The binding site on this lysophospholipase from Alphaproteobacteria poses a mixed chemical problem. A helix and its neighbouring loops present leucines and isoleucines among charged and polar groups, so a binder has to cover greasy surface without stranding a charge away from water. Every structure and binding effect described here came from computation, not experiment.

Target sequence: MHLIKLAVGIESVDQLSKRQLKRFKEKGRCIHITRSYPRKLELREDFTSIYWVIKGNIQARQKIREVIEIKNDQSRSICHLVLDKKVVHTEIISHHPFRGWRYMNKNIPNDLILDNKNSRKIYLILKELCLV

Starting minibinder: HFEDKKFSSKEMKTFRFFMKKLLEMIKRLRSLKKKERRKYKRLVRKALMKVYEEYGSNKKLRKEVKRLFRLLKKVQ

Computed backbone of the complex, before any changes:
């Protein structure tokens, strides 16, 4: 079981990756704040992730390292998702917009291996062709 | 027979993703205006050359890439 959420204000995986790396460098952690705690989530290290919807497509994920519930007010709670700084490219799968986060437990996109120069160059050409 | 180089499951899925996207573009080339079609054909060729360089050490994958080169060549 994973989470999925819109990456509001993000137009590309590279833009998201730069923002998350900047947050990590400035604060030592990459934290995403949400209003509701994912009570059904069973966190498994190196597996459980948040998947990001960017421009109508799932395109990226980050591992979830911790989920912290903060109850400063009995009527309200805030959730901190502590994320790995690395944003992983995934297969591109169309997804309609939605508010907040959702659980995702089927149709999980595969990771793309873009760690070598040729694969990265191929991906950039696909972007120029408007295919990603 | 023994394959030359084996790729991991994730590398294979990445290869399949690239080939699917490049095939999608090859199928769309004729619907583009001539200037765009020439430009995009060159980009697809460049991408296929890099797919070949990265994955062509495997005989089966090399054949798949060569098939897309042939399809691309048919686009005037």
């Amino acid at each position: 079981m994973h989470l999925i959420k819109l990456a509001v204000g993000i137009e590309s995986v590279d833009q998201l990756s730069k923002r998350q790396l900047k947050r990590f460098k400035e604060k030592g952690r990459c934290i995403h704040i949400t209003r509701s705690y994912p009570r059904k989530l069973e966190l498994r290290e190196d597996f459980t992730s948040i998947y990001w919807v960017i421009k109508g497509n799932i395109q990226a994920r980050q591992k979830i390292r911790e989920v912290i519930e903060i109850k400063n007010d009995q009527s309200r709670s805030i959730c901190h998702l502590v994320l790995d700084k690395k944003v992983v490219h995934t297969e591109i799968i169309s997804h309609h917009p939605f508010r907040g986060w959702r659980y995702m437990n089927k149709n999980i996109p595969n990771d793309l291996i873009l760690d070598n120069k040729n694969s990265r160059k191929i991906y950039l050409i696909l972007k120029e062709l408007c295919l990603v | 027979h023994f394959e030359d180089k084996k790729f991991s499951s994730k590398e294979m899925k990445t290869f399949r993703f690239f080939m699917k996207k490049l095939l999608e573009m090859i199928k769309r080339l004729r619907s583009l205006k001539k200037k765009e079609r020439r430009k995009y054909k060159r980009l697809v060729r460049k991408a296929l050359m890099k797919v070949y360089e990265e994955y062509g050490s495997n005989k089966k994958l090399r054949k798949e890439v060569k098939r897309l080169f042939r399809l691309l060549k048919k686009v005037q």

The binder met the site with two helices, the first carrying F17, F18 and L22 and the second Y40, L43 and E54. Below, residue numbers up to 76 belong to the binder and higher ones to the target.

## Round 1

E11L, L22R, E24L and V51E were tried together. L22 had rested on target L126 and V51 on I122, while E11 and E24 only grazed I113 and L131. Computed binding went down sharply, leaving no reliable pose. Putting two charges against hydrophobic side chains was the likeliest cause.

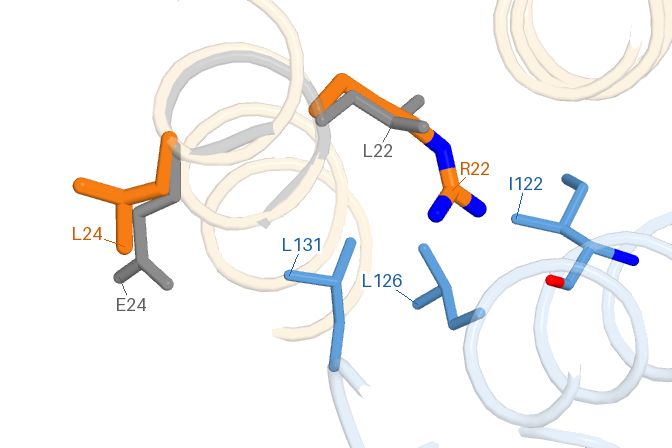
L22R and E24L overlaid on the earlier pose near I122, L126 and L131, with old side chains gray, new ones orange and target residues blue. In every panel, a dashed line is a polar contact in that particular model; a bond that most other predictions lack is treated as absent in the text.

## Round 2

This round combined F18D, E24K, K39R and Y40Q. F18 had nestled among L114, S119, I122 and L126, Y40 lay on L129, and E24 and K39 brushed L131 and E128. Computed binding fell steeply, and the complex could not be modelled confidently. Aspartate in F18's largely nonpolar niche was the main suspect.

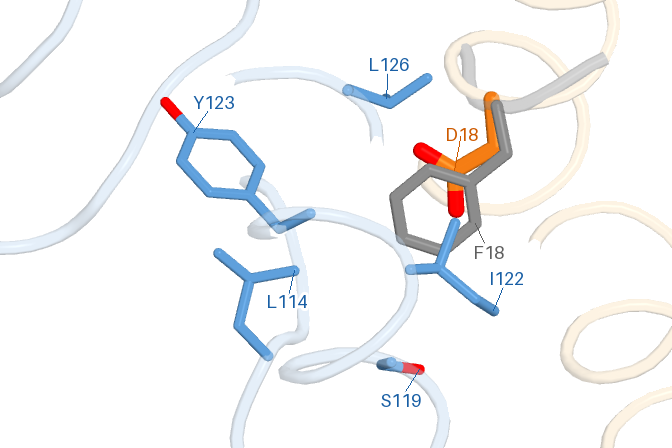
F18D overlaid on the earlier pose among L114, S119, I122, Y123 and L126.

## Round 3

V51A shortened a second-helix side chain that pressed on I122. Computed binding went up, and this became the working design. A51 hardly reached I122, but E11 now met I113 and T14 met L112, while K21 lost a hydrogen bond to the L131 backbone. Less bulk may have let the binder settle more closely elsewhere.

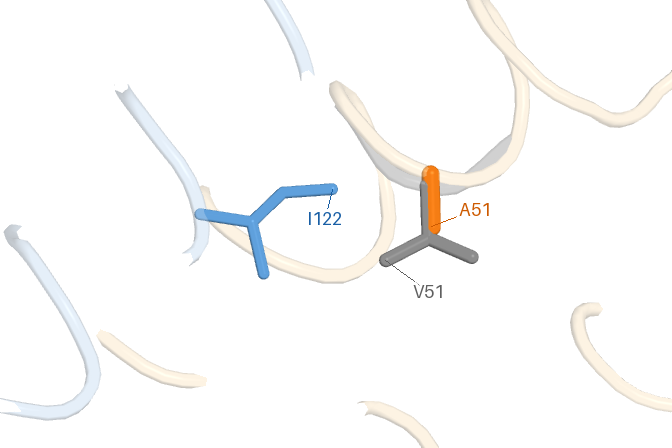
V51A beside target I122.

## Round 4

T14I and F17Y altered the first helix. T14 had touched L112 and I113 and hydrogen-bonded to the I113 backbone; F17 lay against E91, L112 and V132. Computed binding went down. I14 kept its packing but lacked the hydrogen bond, Y17 touched I92 and V132, and K10's salt bridge to D111 disappeared. A weaker hold on this target loop could explain the drop.

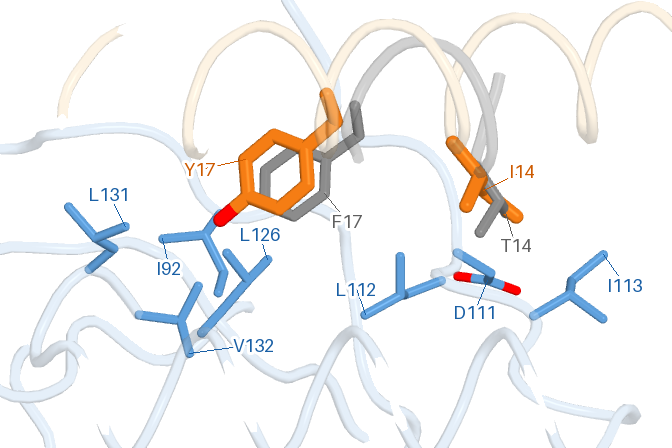
T14I and F17Y near I92, L112, I113 and V132.

## Round 5

The edits were K21F, Y40I, L43V and E53N. K21 had contacted L126 and L131, Y40 L129, L43 both E128 and L129, and E53 N118. A large fall in computed binding followed, with no trustworthy pose. Shorter, branched side chains at 40 and 43 may have uncovered L129, or the ring at 21 may have crowded its neighbours.

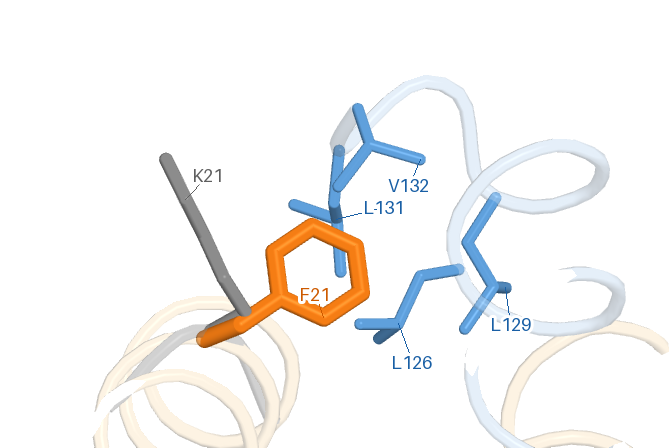
K21F overlaid on the earlier pose near L126, L129, L131 and V132.

## Round 6

F17Y returned alongside L22M, L43F and E54H. F17, L22 and L43 had covered L112, L126 and L129 respectively, and E54 hydrogen-bonded to N116 and N118. Computed binding dropped heavily, and no dependable pose emerged. The three hydrophobic positions stayed largely nonpolar, so altered shape or the loss of E54's carboxylate may have been responsible.

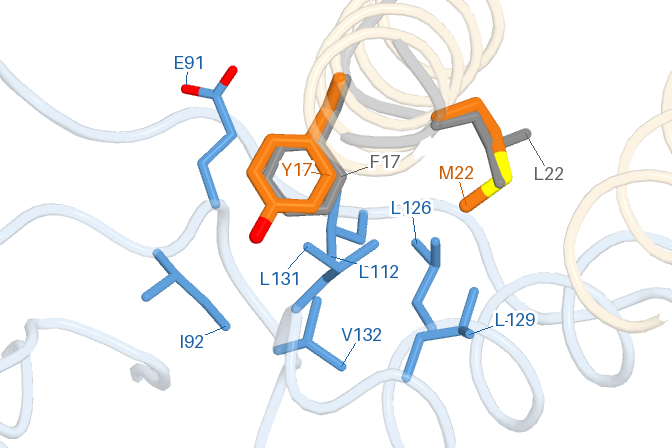
F17Y and L22M overlaid on the earlier pose near I92, L112, L126 and V132.

## Round 7

T14Y and E54Q replaced two hydrogen-bonding residues, partners of the I113 backbone and of N116 and N118 respectively. Computed binding went far down. Y14 kept the backbone bond but traded L112 for L114, and the K10–D111 salt bridge broke. Q54 touched both asparagines without bonding to either, plausibly because an amide accepts hydrogen bonds less strongly than a carboxylate.

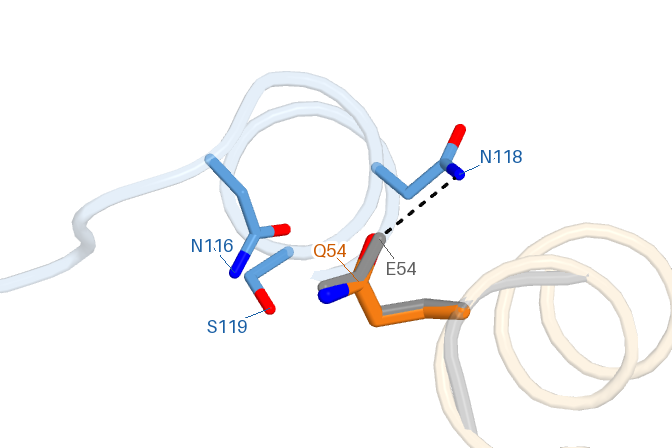
E54Q near N116, N118 and S119, with the old binder overlaid on the new pose.

## Round 8

K13E, F17L, F18H and E54A came next. K13 had hydrogen-bonded to N110 and E54 to N116 and N118, while the phenylalanines covered L112, L114, I122 and L126. The decline in computed binding was large, and the pose uncertain. Losing both phenyl rings probably stripped much of the nonpolar core, though the polar edits could have contributed.

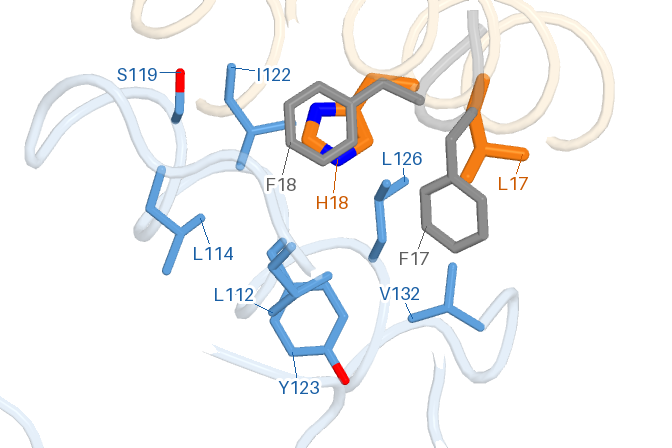
F17L and F18H near L112, L114, I122, L126 and V132.

## Round 9

S9K changed a first-helix residue with no lasting target contact. Computed binding held about level, so the edit was not kept. K9 likewise found no partner, presumably remaining in solvent, although F17 picked up I92.

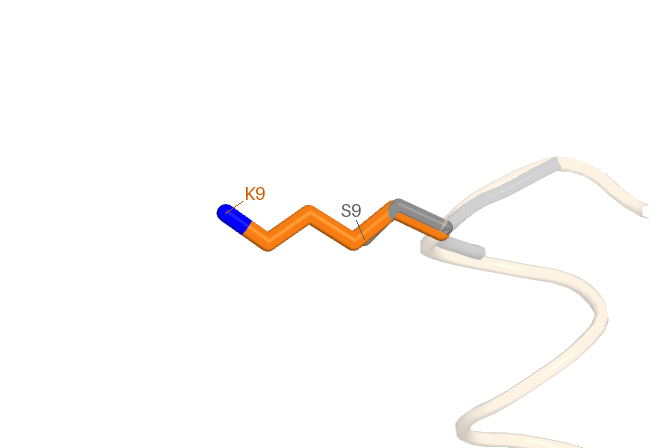
S9K, with no target residue close enough to draw.

## Round 10

E24K reversed a charge that skimmed L131. Computed binding was essentially unchanged, and the working design stood. K24 also just skimmed L131, and K21 regained its backbone hydrogen bond there. Charge at this rim position seemed to matter little, making E24K an unlikely culprit in round 2.

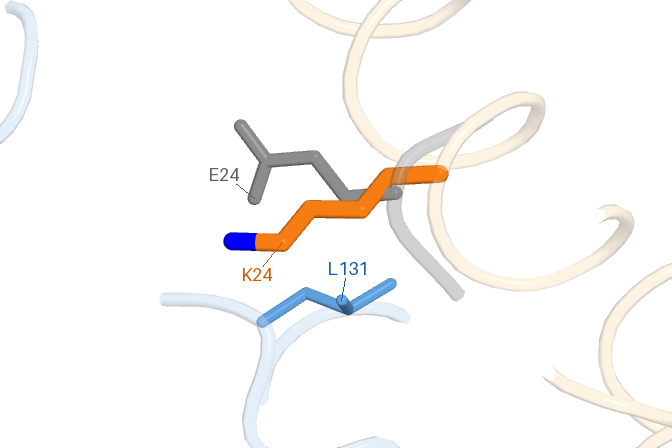
E24K beside target L131.

## Round 11

L22G, E24D, Y40W and L43V were combined. L22 had sat on L126, E24 at the edge of L131, and Y40 and L43 on L129. Computed binding went down steeply, without a credible pose. Glycine removes packing surface and destabilizes helices, and reshaping both partners of L129 may have added to the cost.

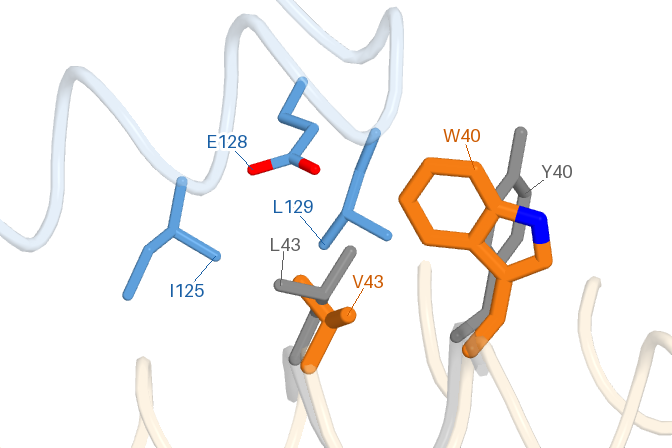
Y40W and L43V overlaid on the earlier pose near I125, E128 and L129.

## Round 12

K13A and K21A trimmed two lysines, one hydrogen-bonded to N110 and the other lying across L126 and L131. Computed binding rose, and both joined the working design. A13 touched E91 and N110, A21 retained both leucines, and F17 shifted from E91 to I92. Alanine favors helices and at 21 removed a charge from beside nonpolar surface; either could have helped, but neither edit was tested alone.

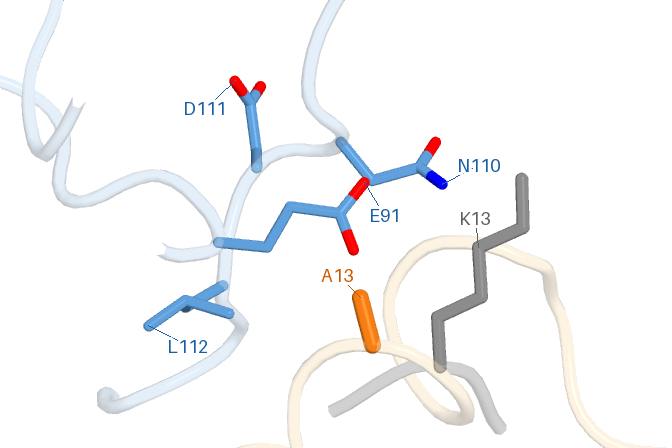
K13A near E91, N110, D111 and L112.

## Round 13

Y40K and K50A edited the second helix, where Y40 covered L129 and K50 touched I122 and the like-charged K121. Computed binding went down. K40 still reached L129, while A50 kept I122 and left K121. Any relief from repulsion was apparently outweighed, perhaps by lost packing or by lysine's poorer match to L129.

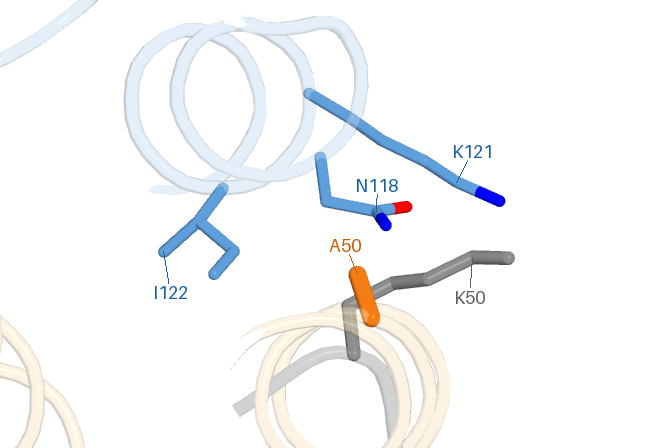
K50A near N118, K121 and I122.

## Round 14

This round joined A13D, F18P, Y40F and E54D. A13 had touched E91 and N110, F18 filled its niche by I122 and L126, Y40 met L129, and E54 bonded to N116 and N118. Computed binding plunged, and no pose was convincing. Proline probably both disturbed the helix and vacated the niche, while D13 risked repelling E91.

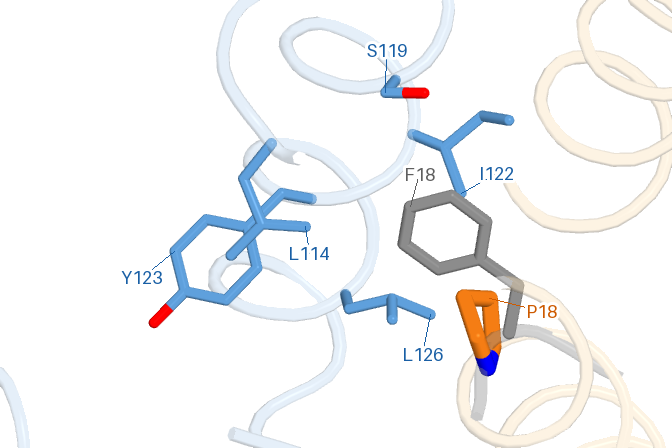
F18P overlaid on the earlier pose among L114, S119, I122, Y123 and L126.

## Round 15

K5R, K20R, K39R and V44E were made together. K5 and K20 had no persistent contacts, while K39 and V44 grazed E128 and L129. Computed binding went up, and all four were carried forward. R39 packed against E128 and formed a salt bridge; R20 brushed I92, E44 brushed L129 and R5 stayed free. The new ion pair was the most plausible reason, though it was never isolated.

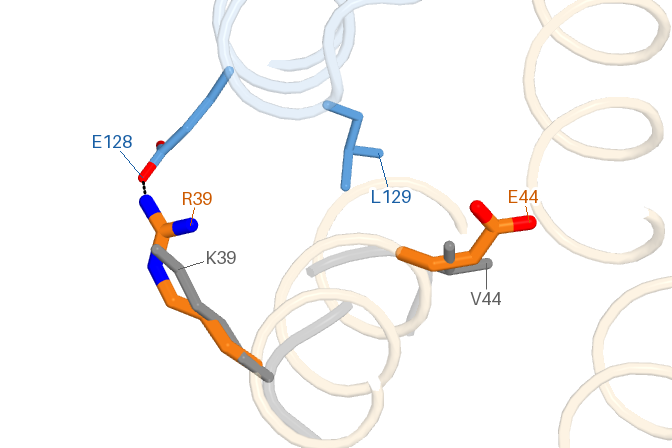
K39R and V44E near E128 and L129.

## Round 16

K10V, F17Y, E53D and E54N followed. K10 had formed a salt bridge with D111, F17 contacted I92, L112, Y123 and V132, E53 grazed N118, and E54 hydrogen-bonded to it. Computed binding went down markedly. V10 touched L112 and I113, Y17 exchanged Y123 for L114, D53 lost contact, and N54 merely leaned on N118. Losing polar anchors on both helices probably cost more than the new packing returned.

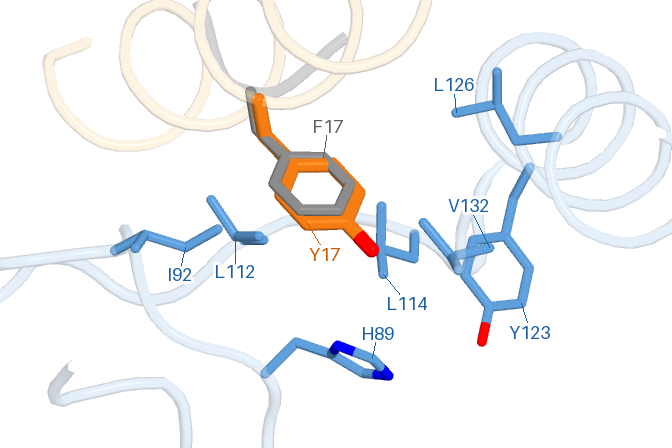
F17Y near I92, L112, L114, Y123 and V132.

## Round 17

R39A and A47E changed the salt-bridge partner of E128 and a small residue facing I125. Computed binding sank a long way, with no reliable pose. The pair removed an ion pair and probably forced a carboxylate against isoleucine; their shares could not be separated.

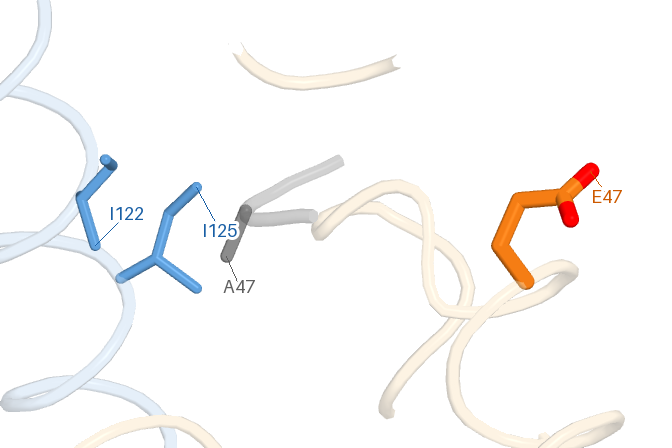
A47E overlaid on the earlier pose near I122 and I125.

## What the predictions favor

The best design came from round 15 and carried K5R, K13A, K20R, K21A, K39R, V44E and V51A. Its computed binding was far above the starting design's, and its interface was modelled with confidence.

Final sequence: HFEDRKFSSKEMATFRFFMRALLEMIKRLRSLKKKERRRYKRLERKALMKAYEEYGSNKKLRKEVKRLFRLLKKVQ

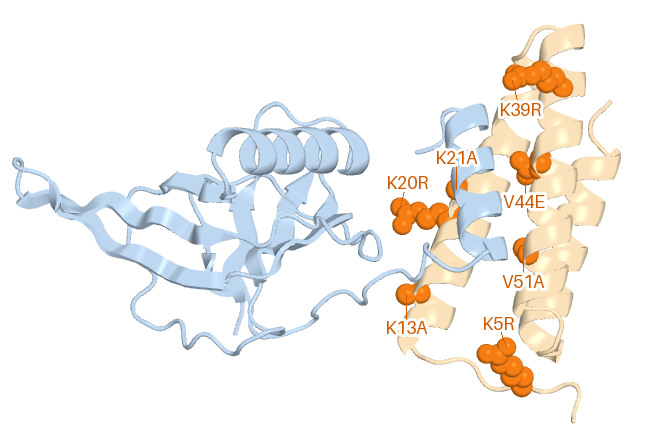
The final complex, with the target pale blue, the binder pale orange and side chains changed from the start as orange spheres.

The predictions favored a nonpolar core: phenylalanines at binder positions 17 and 18 against target I92, L112, L114, I122 and L126, with L22, M25, Y40 and L43 covering L126, L129 and L131. Alanine suited 13, 21, 47 and 51. Around that core they favored specific polar partners: K10 for D111, T14 for the I113 backbone, R39 for E128 and E54 for N118. Positions 9 and 24 each tolerated lysine.

They argued against charges at 18, 22, 47 or 51, and against proline or glycine in the first helix's core. Every variant that replaced F17, F18, Y40 or E54 also had lower computed binding, even with conservative substitutions. These warnings all came from combined edits, so they are less certain for any one position.